Reading a minibinder interface on a staphylococcal serine hydrolase

The surface this binder covers is a patchwork of strands, loops and helices, with charged and polar side chains scattered among hydrophobic ones. It belongs to a serine hydrolase family protein from Staphylococcus, and the binder is a helical miniprotein of 71 residues.

Target sequence: MTKIILIHGQGANAHSNWYEWLEQSLNLEGYDMDICDIEHSTPVNIDEWLEQLNEQIQIEKHDTYFVTHGFGTLAGLKYLDIHTENRIEGFFSIAGFGPDAKDIDKDLQVDNVTLDYESLRERIDYFYGLCSTDDPYVPYKDTEALIDKLGGKSRVIKNGGHFTTDDGYDTFLALKNNMMKKMSK

Starting binder: GEAERERRFANLKRDAVQQVKIILEDGDPDGEEVLLRFIEESHQIAREKFGPEHAEEIKRELLKVVEEFRQ

Predicted structure:
């Protein structure tokens, strides 16, 4: 059974934005989705996130996908970077960025975080990124750069902001459509 | 308010148009089924959130994009 794990962004929680809509919508299609719920400080502290992901994530063999938003992308990638026994079928990043991004919001920047991109590319079969021309926290080129290093495909959305409820995203049909296009094959 | 609702609808419509173009450009073998399902879901979301007039508007715009692409 296909398993989907969502990791929310900084300043959000499991009930934010389009997350519950996506869960309910994918459950109706026969998918099993879990939404992580991370208590976190500002600015980001990646160890805080990793400790809770270790408690909340269970990866079964076979069909697993990650859906990640903002800093949740980096947290999810680092989780997989540390847990080298895990393989997943796909990783969807919404406005994500890598650990060396410096032109992003200062509260999202990390120090001394590395990723083994070769290992991640070998253990994640598919990478897809969505980013936005007017994201005030994460320039879309940072998302593109990350996805390029991972060997994936990215799409730039015009005027999507940071894909929050305030940006008009209490639903996210384009994301669901792209996910199902991959997961249903 | 009313202005905020119209902005939220405009965002939904813009995203839907972008996604329809992506589906058409990809040209996958099952693309017709994916496309029709997407248009119907867009209509349903617009109906639930904004009402029947907005639902018909977004459906009309998406079908117009499809028609123009195929000509």
């Amino acid at each position: 059974m296909t398993k989907i794990i969502l990791i929310h962004g900084q300043g959000a929680n499991a009930h934010s934005n389009w997350y519950e809509w996506l869960e309910q919508s994918l459950n109706l299609e026969g998918y099993d989705m879990d939404i992580c719920d991370i208590e976190h400080s500002t600015p980001v502290n990646i160890d805080e996130w990793l400790e809770q992901l270790n408690e909340q994530i269970q990866i079964e063999k076979h069909d697993t996908y990650f859906v990640t938003h903002g800093f949740g992308t980096l947290a999810g990638l680092k989780y997989l970077d540390i847990h080298t026994e895990n393989r997943i079928e796909g990783f969807f990043s919404i406005a994500g960025f890598g650990p060396d991004a410096k032109d992003i919001d200062k509260d999202l920047q990390v120090d001394n975080v590395t990723l083994d991109y070769e290992s991640l590319r070998e253990r994640i079969d598919y990478f897809y990124g969505l980013c936005s021309t007017d994201d005030p926290y994460v320039p879309y080129k940072d998302t593109e750069a990350l996805i390029d290093k991972l060997g994936g495909k990215s799409r730039v959305i015009k005027n999507g902001g940071h894909f929050t409820t305030d940006d008009g995203y209490d639903t996210f049909l384009a994301l669901k459509n792209n996910m199902m296009k991959k997961m249903s094959k | 308010g009313e202005a905020e609702r119209e902005r939220r609808f405009a965002n939904l419509k813009r995203d839907a148009v972008q996604q329809v173009k992506i589906i058409l450009e990809d040209g996958d073998p099952d693309g017709e089924e994916v496309l029709l399902r997407f248009i119907e879901e867009s209509h349903q979301i617009a109906r639930e959130k904004f009402g029947p007039e907005h639902a018909e508007e977004i459906k009309r715009e998406l079908l117009k994009v499809v028609e123009e692409f195929r000509q």

All structures and binding outcomes here are computed predictions, not measurements. Each variant mutates the binder and is compared with the reference, meaning the best design so far.

Problem: Does R to K at position 8 damage the interface?

Solution: No, predicted binding holds, and the reference keeps R8. In the binder's first helix, R8 hydrogen bonds to the backbone of target T165, whereas lysine only grazes target T165, G168 and D170. That bond seems to add little.

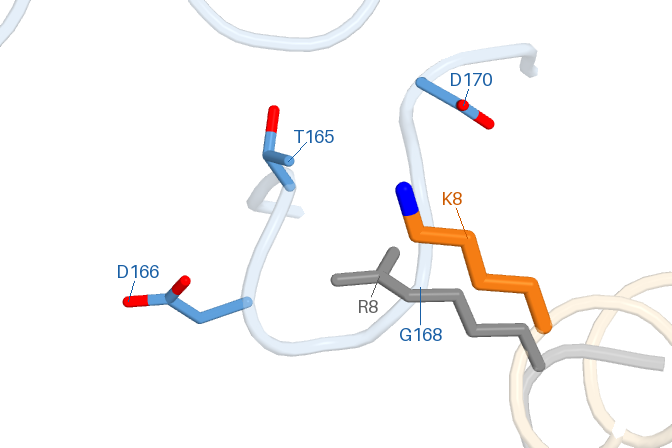
R to K at position 8, with the old side chain in gray, the new one in orange, and target T165, D166, G168 and D170 in blue. Only one of the repeated predictions is pictured each time, with dashes for its possible hydrogen bonds; the text goes by what most predictions agree on, which may be fewer bonds.

Problem: Does Q to F at position 19 make a stronger or a weaker candidate?

Solution: Much weaker, by prediction. Binder Q19, in the first helix, rests against target A174 and N177 and hydrogen bonds to N177 and N178. Phenylalanine covers the same patch but cannot form those bonds, which probably explains the loss.

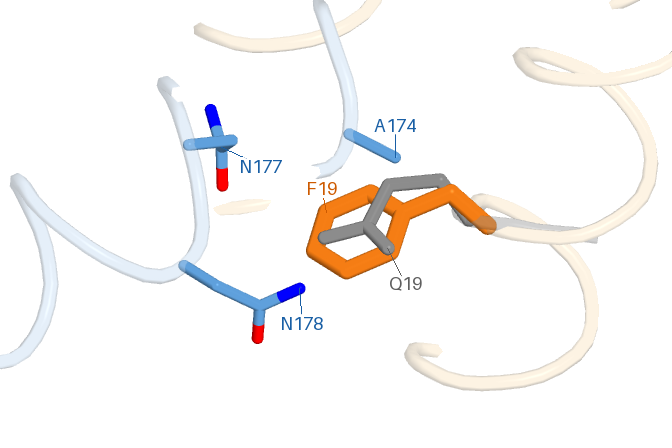
Q to F at position 19, beside target A174, N177 and N178.

Problem: Determine whether Q to E at position 18, D to E at 28 and S to Y at 42 together retain, exceed or fall short of the reference's binding.

Solution: They fall far short in the prediction. In the reference, binder Q18 bonds to the backbone of target K158, loop residue D28 pairs with target K181, and S42 in the second helix brushes target L173. The variant cannot be placed reliably on the target, so no contacts single out a culprit.

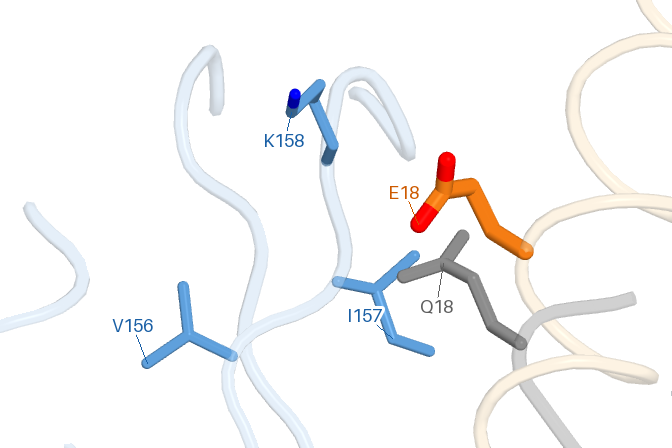
Q to E at position 18, beside target V156, I157 and K158.

Problem: R to K at position 14: keep or toss?

Solution: Keep. Predicted binding improves, and this becomes the reference. Lysine preserves this first-helix position's hydrogen bond to the backbone of target N159 while giving up arginine's packing there. The contacts do not explain the gain.

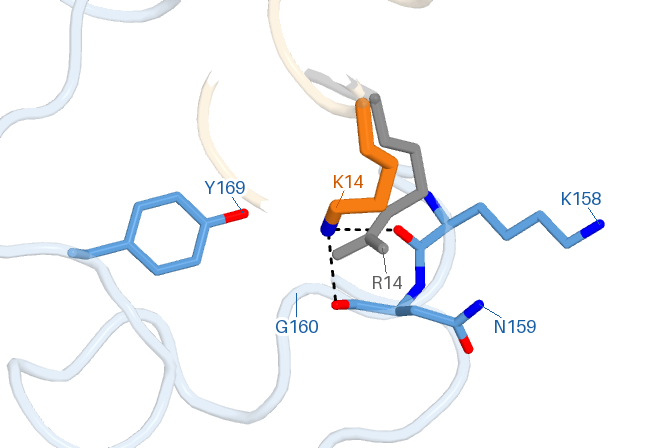
R to K at position 14, near target K158, N159, G160 and Y169.

Problem: Is the interface harmed by combining D to G at position 15, I to Y at 22 and D to W at 28?

Solution: Yes, predicted binding suffers badly. In the first helix, glycine loses D15's hydrogen bond and packing with target Y169, while Y22 adds a hydrogen bond to target R155. Binder W28 trades a salt bridge with target K181 for packing against A174 and N177. The binder shifts and, despite fresh contacts elsewhere, lets go of target K158 and N159. Any of these mutations could contribute.

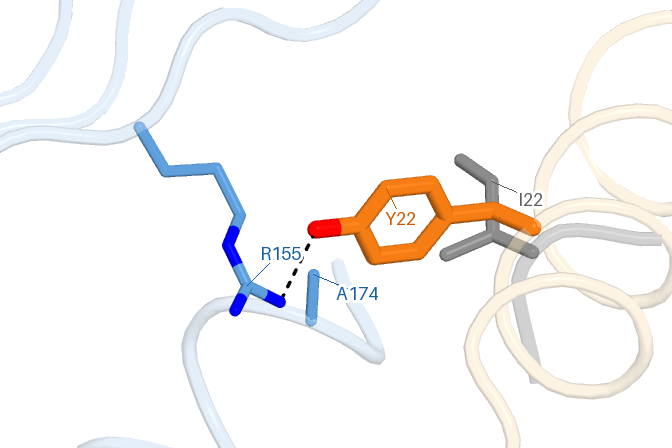
I to Y at position 22, near target R155 and A174, with the old binder overlaid on the new pose.

Problem: Is a variant with N to T at position 11, F to S at 38 and S to R at 42 stronger or weaker?

Solution: Far weaker, the prediction says. Binder N11, in the first helix, lies against target G168, and F38, in the second, covers target L173 and N177. Removing that ring while placing a long, charged arginine near the target leucine may spoil the packing, but there is no trustworthy bound structure to check.

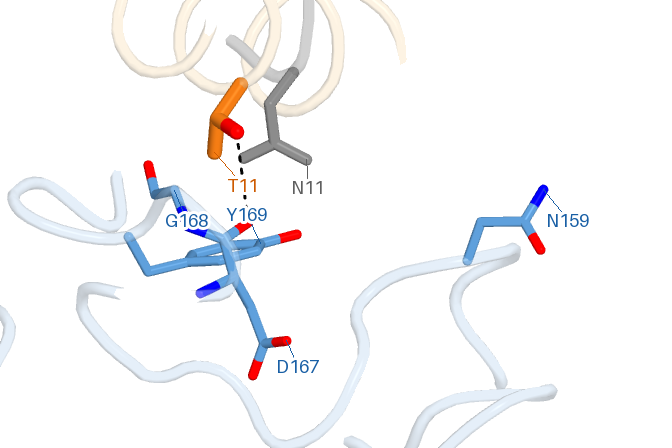
N to T at position 11, near target N159, D167, G168 and Y169.

Problem: Does I to W at position 45 match, exceed or fall short of the reference?

Solution: Its predicted binding falls short. Binder I45, in the second helix, sits against target W21 and L173, whereas tryptophan meets W21 and T171. Binder D15 also moves its contacts from target Y169 to L173, suggesting that the bulky ring disturbs the wider fit.

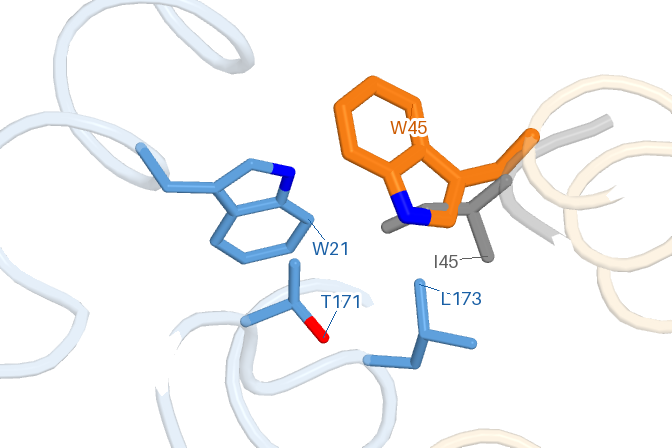
I to W at position 45, beside target W21, T171 and L173.

Problem: E to Q at position 41: keep or toss?

Solution: Toss, as computed binding worsens sharply. Binder E41, in the second helix, touches target L173 and forms a salt bridge with K176. Neutral glutamine hydrogen bonds to target N177 instead. The salt bridge appears to outweigh any repulsion from the nearby target E29.

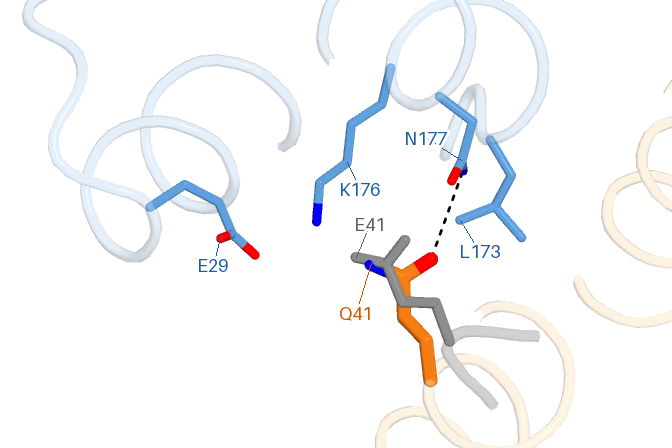
E to Q at position 41, with target E29, L173, K176 and N177.

Problem: Does Q to E at position 18, on its own, damage the interface?

Solution: No, it is predicted to benefit binding, and it joins K14 in the reference. Binder E18 keeps the bond to the backbone of target K158 and adds packing against I157, and its charge may suit the neighboring lysine. Binder D15 also swaps its hydrogen bond to target Y169 for one to the backbone of L173. The earlier setback involving E18 therefore probably comes from its companion mutations, or from the combination.

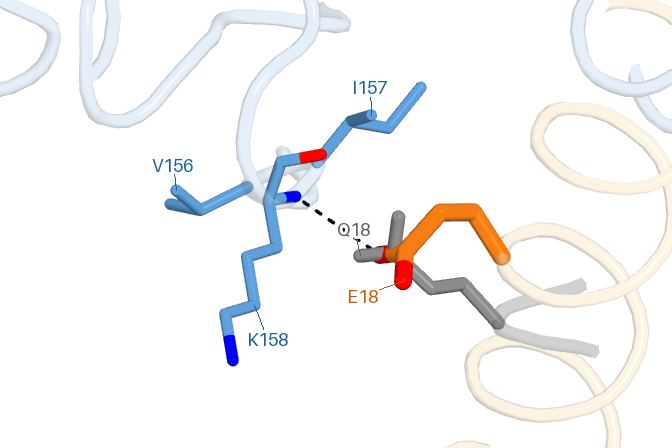
Q to E at position 18, alongside target V156, I157 and K158.

Problem: Would D to Y at position 15 give a stronger or a weaker binder?

Solution: A much weaker one, as modelled. Binder D15 now nestles against target Y169, F172 and L173 and hydrogen bonds to the backbone of L173 and A174. A small carboxylate suits backbone NH groups at the start of a helix. Tyrosine is probably too large, and the variant finds no dependable placement.

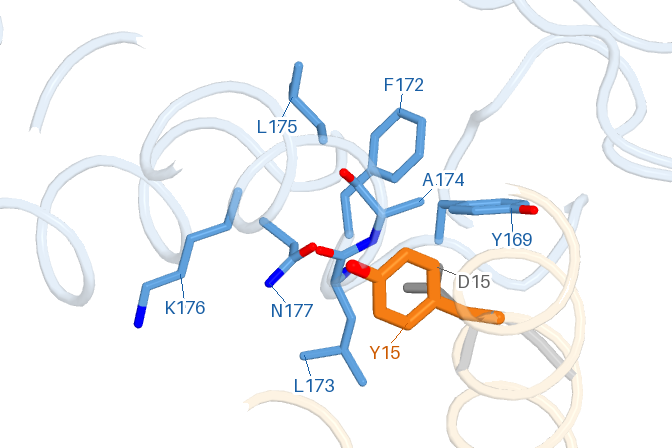
D to Y at position 15, overlaid on the earlier design's pose, near target Y169, F172, L173 and A174.

Problem: Determine how N to Q at position 11, D to W at 15 and D to Y at 26 together compare with the reference.

Solution: Predicted binding falls far short. The mutations alter the residue touching target G168, replace the snug binder D15, and remove the charge that pairs binder D26, in the first helix, with target R155. No convincing complex emerges. Tryptophan is a suspect, given the tyrosine result at 15, but its effect is not isolated.

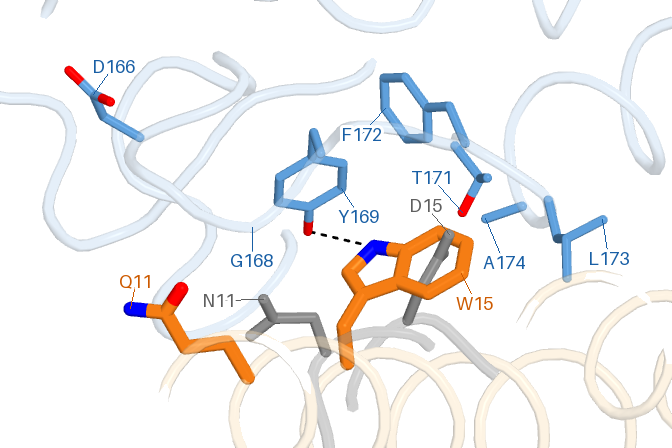
D to W at position 15 and N to Q at position 11, near target G168, Y169, F172, L173 and A174.

Problem: D to E at position 15: keep or toss?

Solution: Toss, because predicted binding drops steeply. Glutamate still bonds to the backbone of target L173 and A174, but loses the packing against Y169, F172 and L173. Since the charge is unchanged, aspartate's shorter reach seems to be what fits.

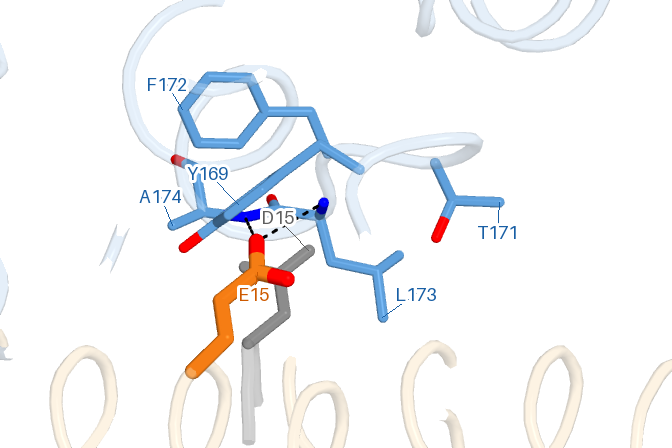
D to E at position 15, among target Y169, F172, L173 and A174.

Problem: Does Q to N at position 19 hurt the interface?

Solution: No, binding is expected to hold, and the reference keeps Q19. Asparagine preserves the packing against target A174 and N177 and the hydrogen bonds to N177 and N178. Here the amide appears to matter more than side-chain length.

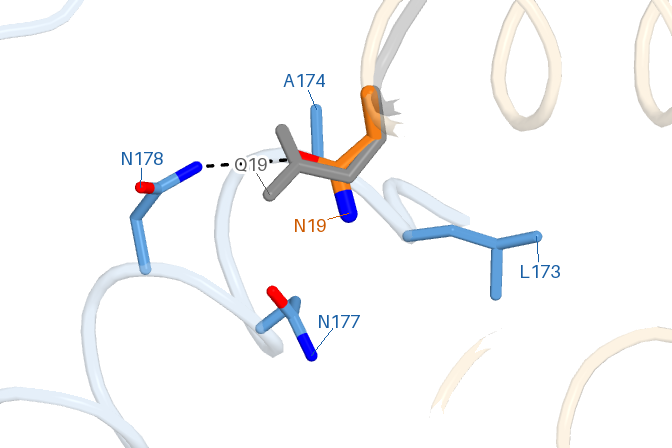
Q to N at position 19, beside target L173, A174, N177 and N178.

Problem: Do Q to H at position 19, P to E at 29 and L to K at 36 make a stronger or a weaker candidate?

Solution: Weaker, according to the prediction. Histidine lies against target A174 and N177 without the amide's hydrogen bonds, echoing phenylalanine. Binder positions 29, in the loop, and 36, in the second helix, make no lasting target contact before or after, though they could affect the fold.

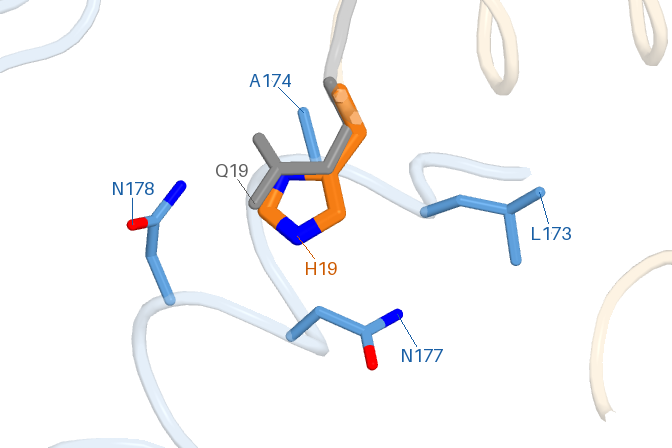
Q to H at position 19, beside target L173, A174, N177 and N178.

Problem: With R to L at position 8, K to R at 14 and V to I at 34, does the binder retain, exceed or fall short of the reference's binding?

Solution: It is predicted to exceed it, and all three mutations carry forward. Binder L8 packs against target G168 and D170, replacing the salt bridge that R8 by now makes with D170, and binder K49 takes up that pairing. The restored R14 again leans on target N159. In the second helix, I34 reaches target K181, where valine only skims N177. Binder N11 also gains a bond to the backbone of target G168. No single mutation can claim the credit.

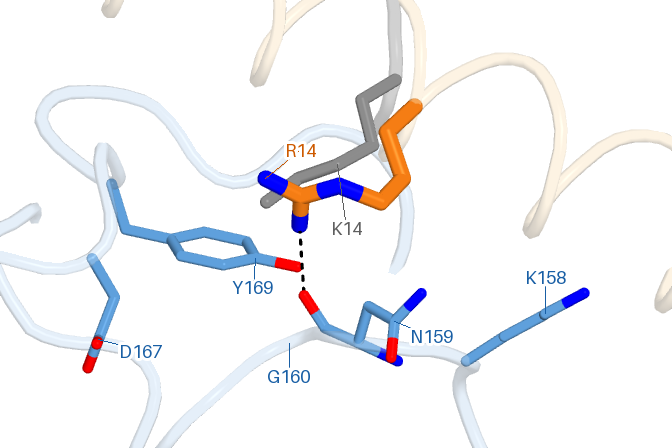
K to R at position 14, near target K158, N159, G160, D167 and Y169.

Problem: A to R at position 16: keep or toss?

Solution: Toss, since modelled binding is far worse. Binder A16, in the first helix, makes only glancing contact with target L173. There may be no room for a long, charged side chain, although the variant's placement is too uncertain to confirm this.

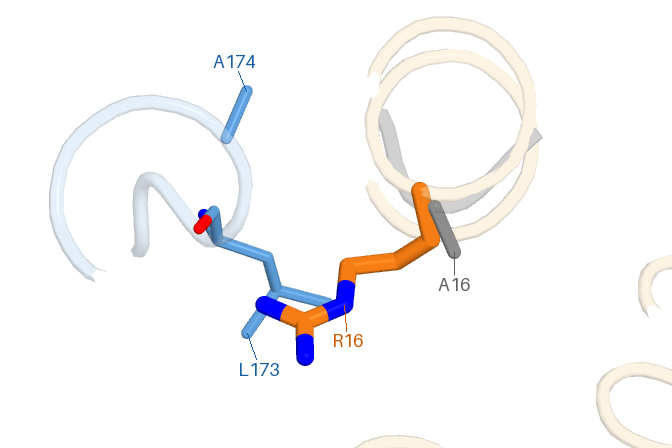
A to R at position 16, overlaid on the earlier design's pose, near target L173 and A174.

The best design overall carries R to L at position 8, Q to E at 18 and V to I at 34, with position 14 back at arginine. Its predicted binding is far better than that of the start, and its interface is modelled with confidence.

Final binder: GEAERERLFANLKRDAVEQVKIILEDGDPDGEEILLRFIEESHQIAREKFGPEHAEEIKRELLKVVEEFRQ

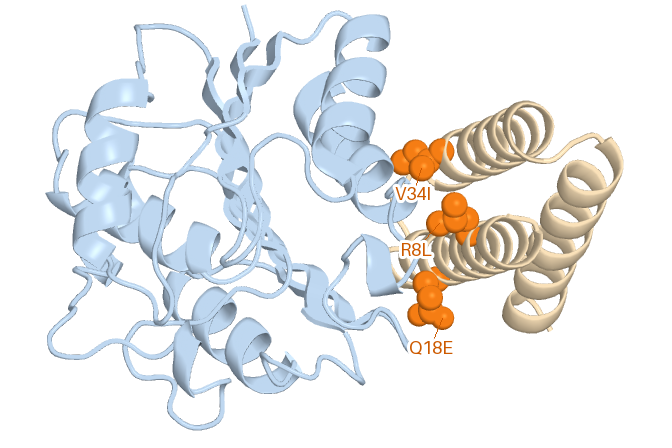
The final complex, with the target in pale blue, the binder in pale orange and side chains that differ from the start as orange spheres.

What does this target want? On the binder's first helix, the predictions favor aspartate at 15 against the backbone of target L173 and A174, glutamate at 18 beside target K158, and an amide at 19 for target N177 and N178. On the second helix they favor glutamate at 41, paired with target K176. The best design also sets binder D26 and D28 against the target's basic patch of K153, R155 and K181, and packs binder L8, I22, I34 and F38 onto the surface, though none of these choices is tested alone. Lysine and arginine both serve at 14.

The predictions argue against lengthening or enlarging binder D15, replacing the amide at 19 with a ring, neutralizing 41, and introducing arginine at 16 or tryptophan at 45. Large side chains at 42 are also suspect, but only on the evidence of combined mutations.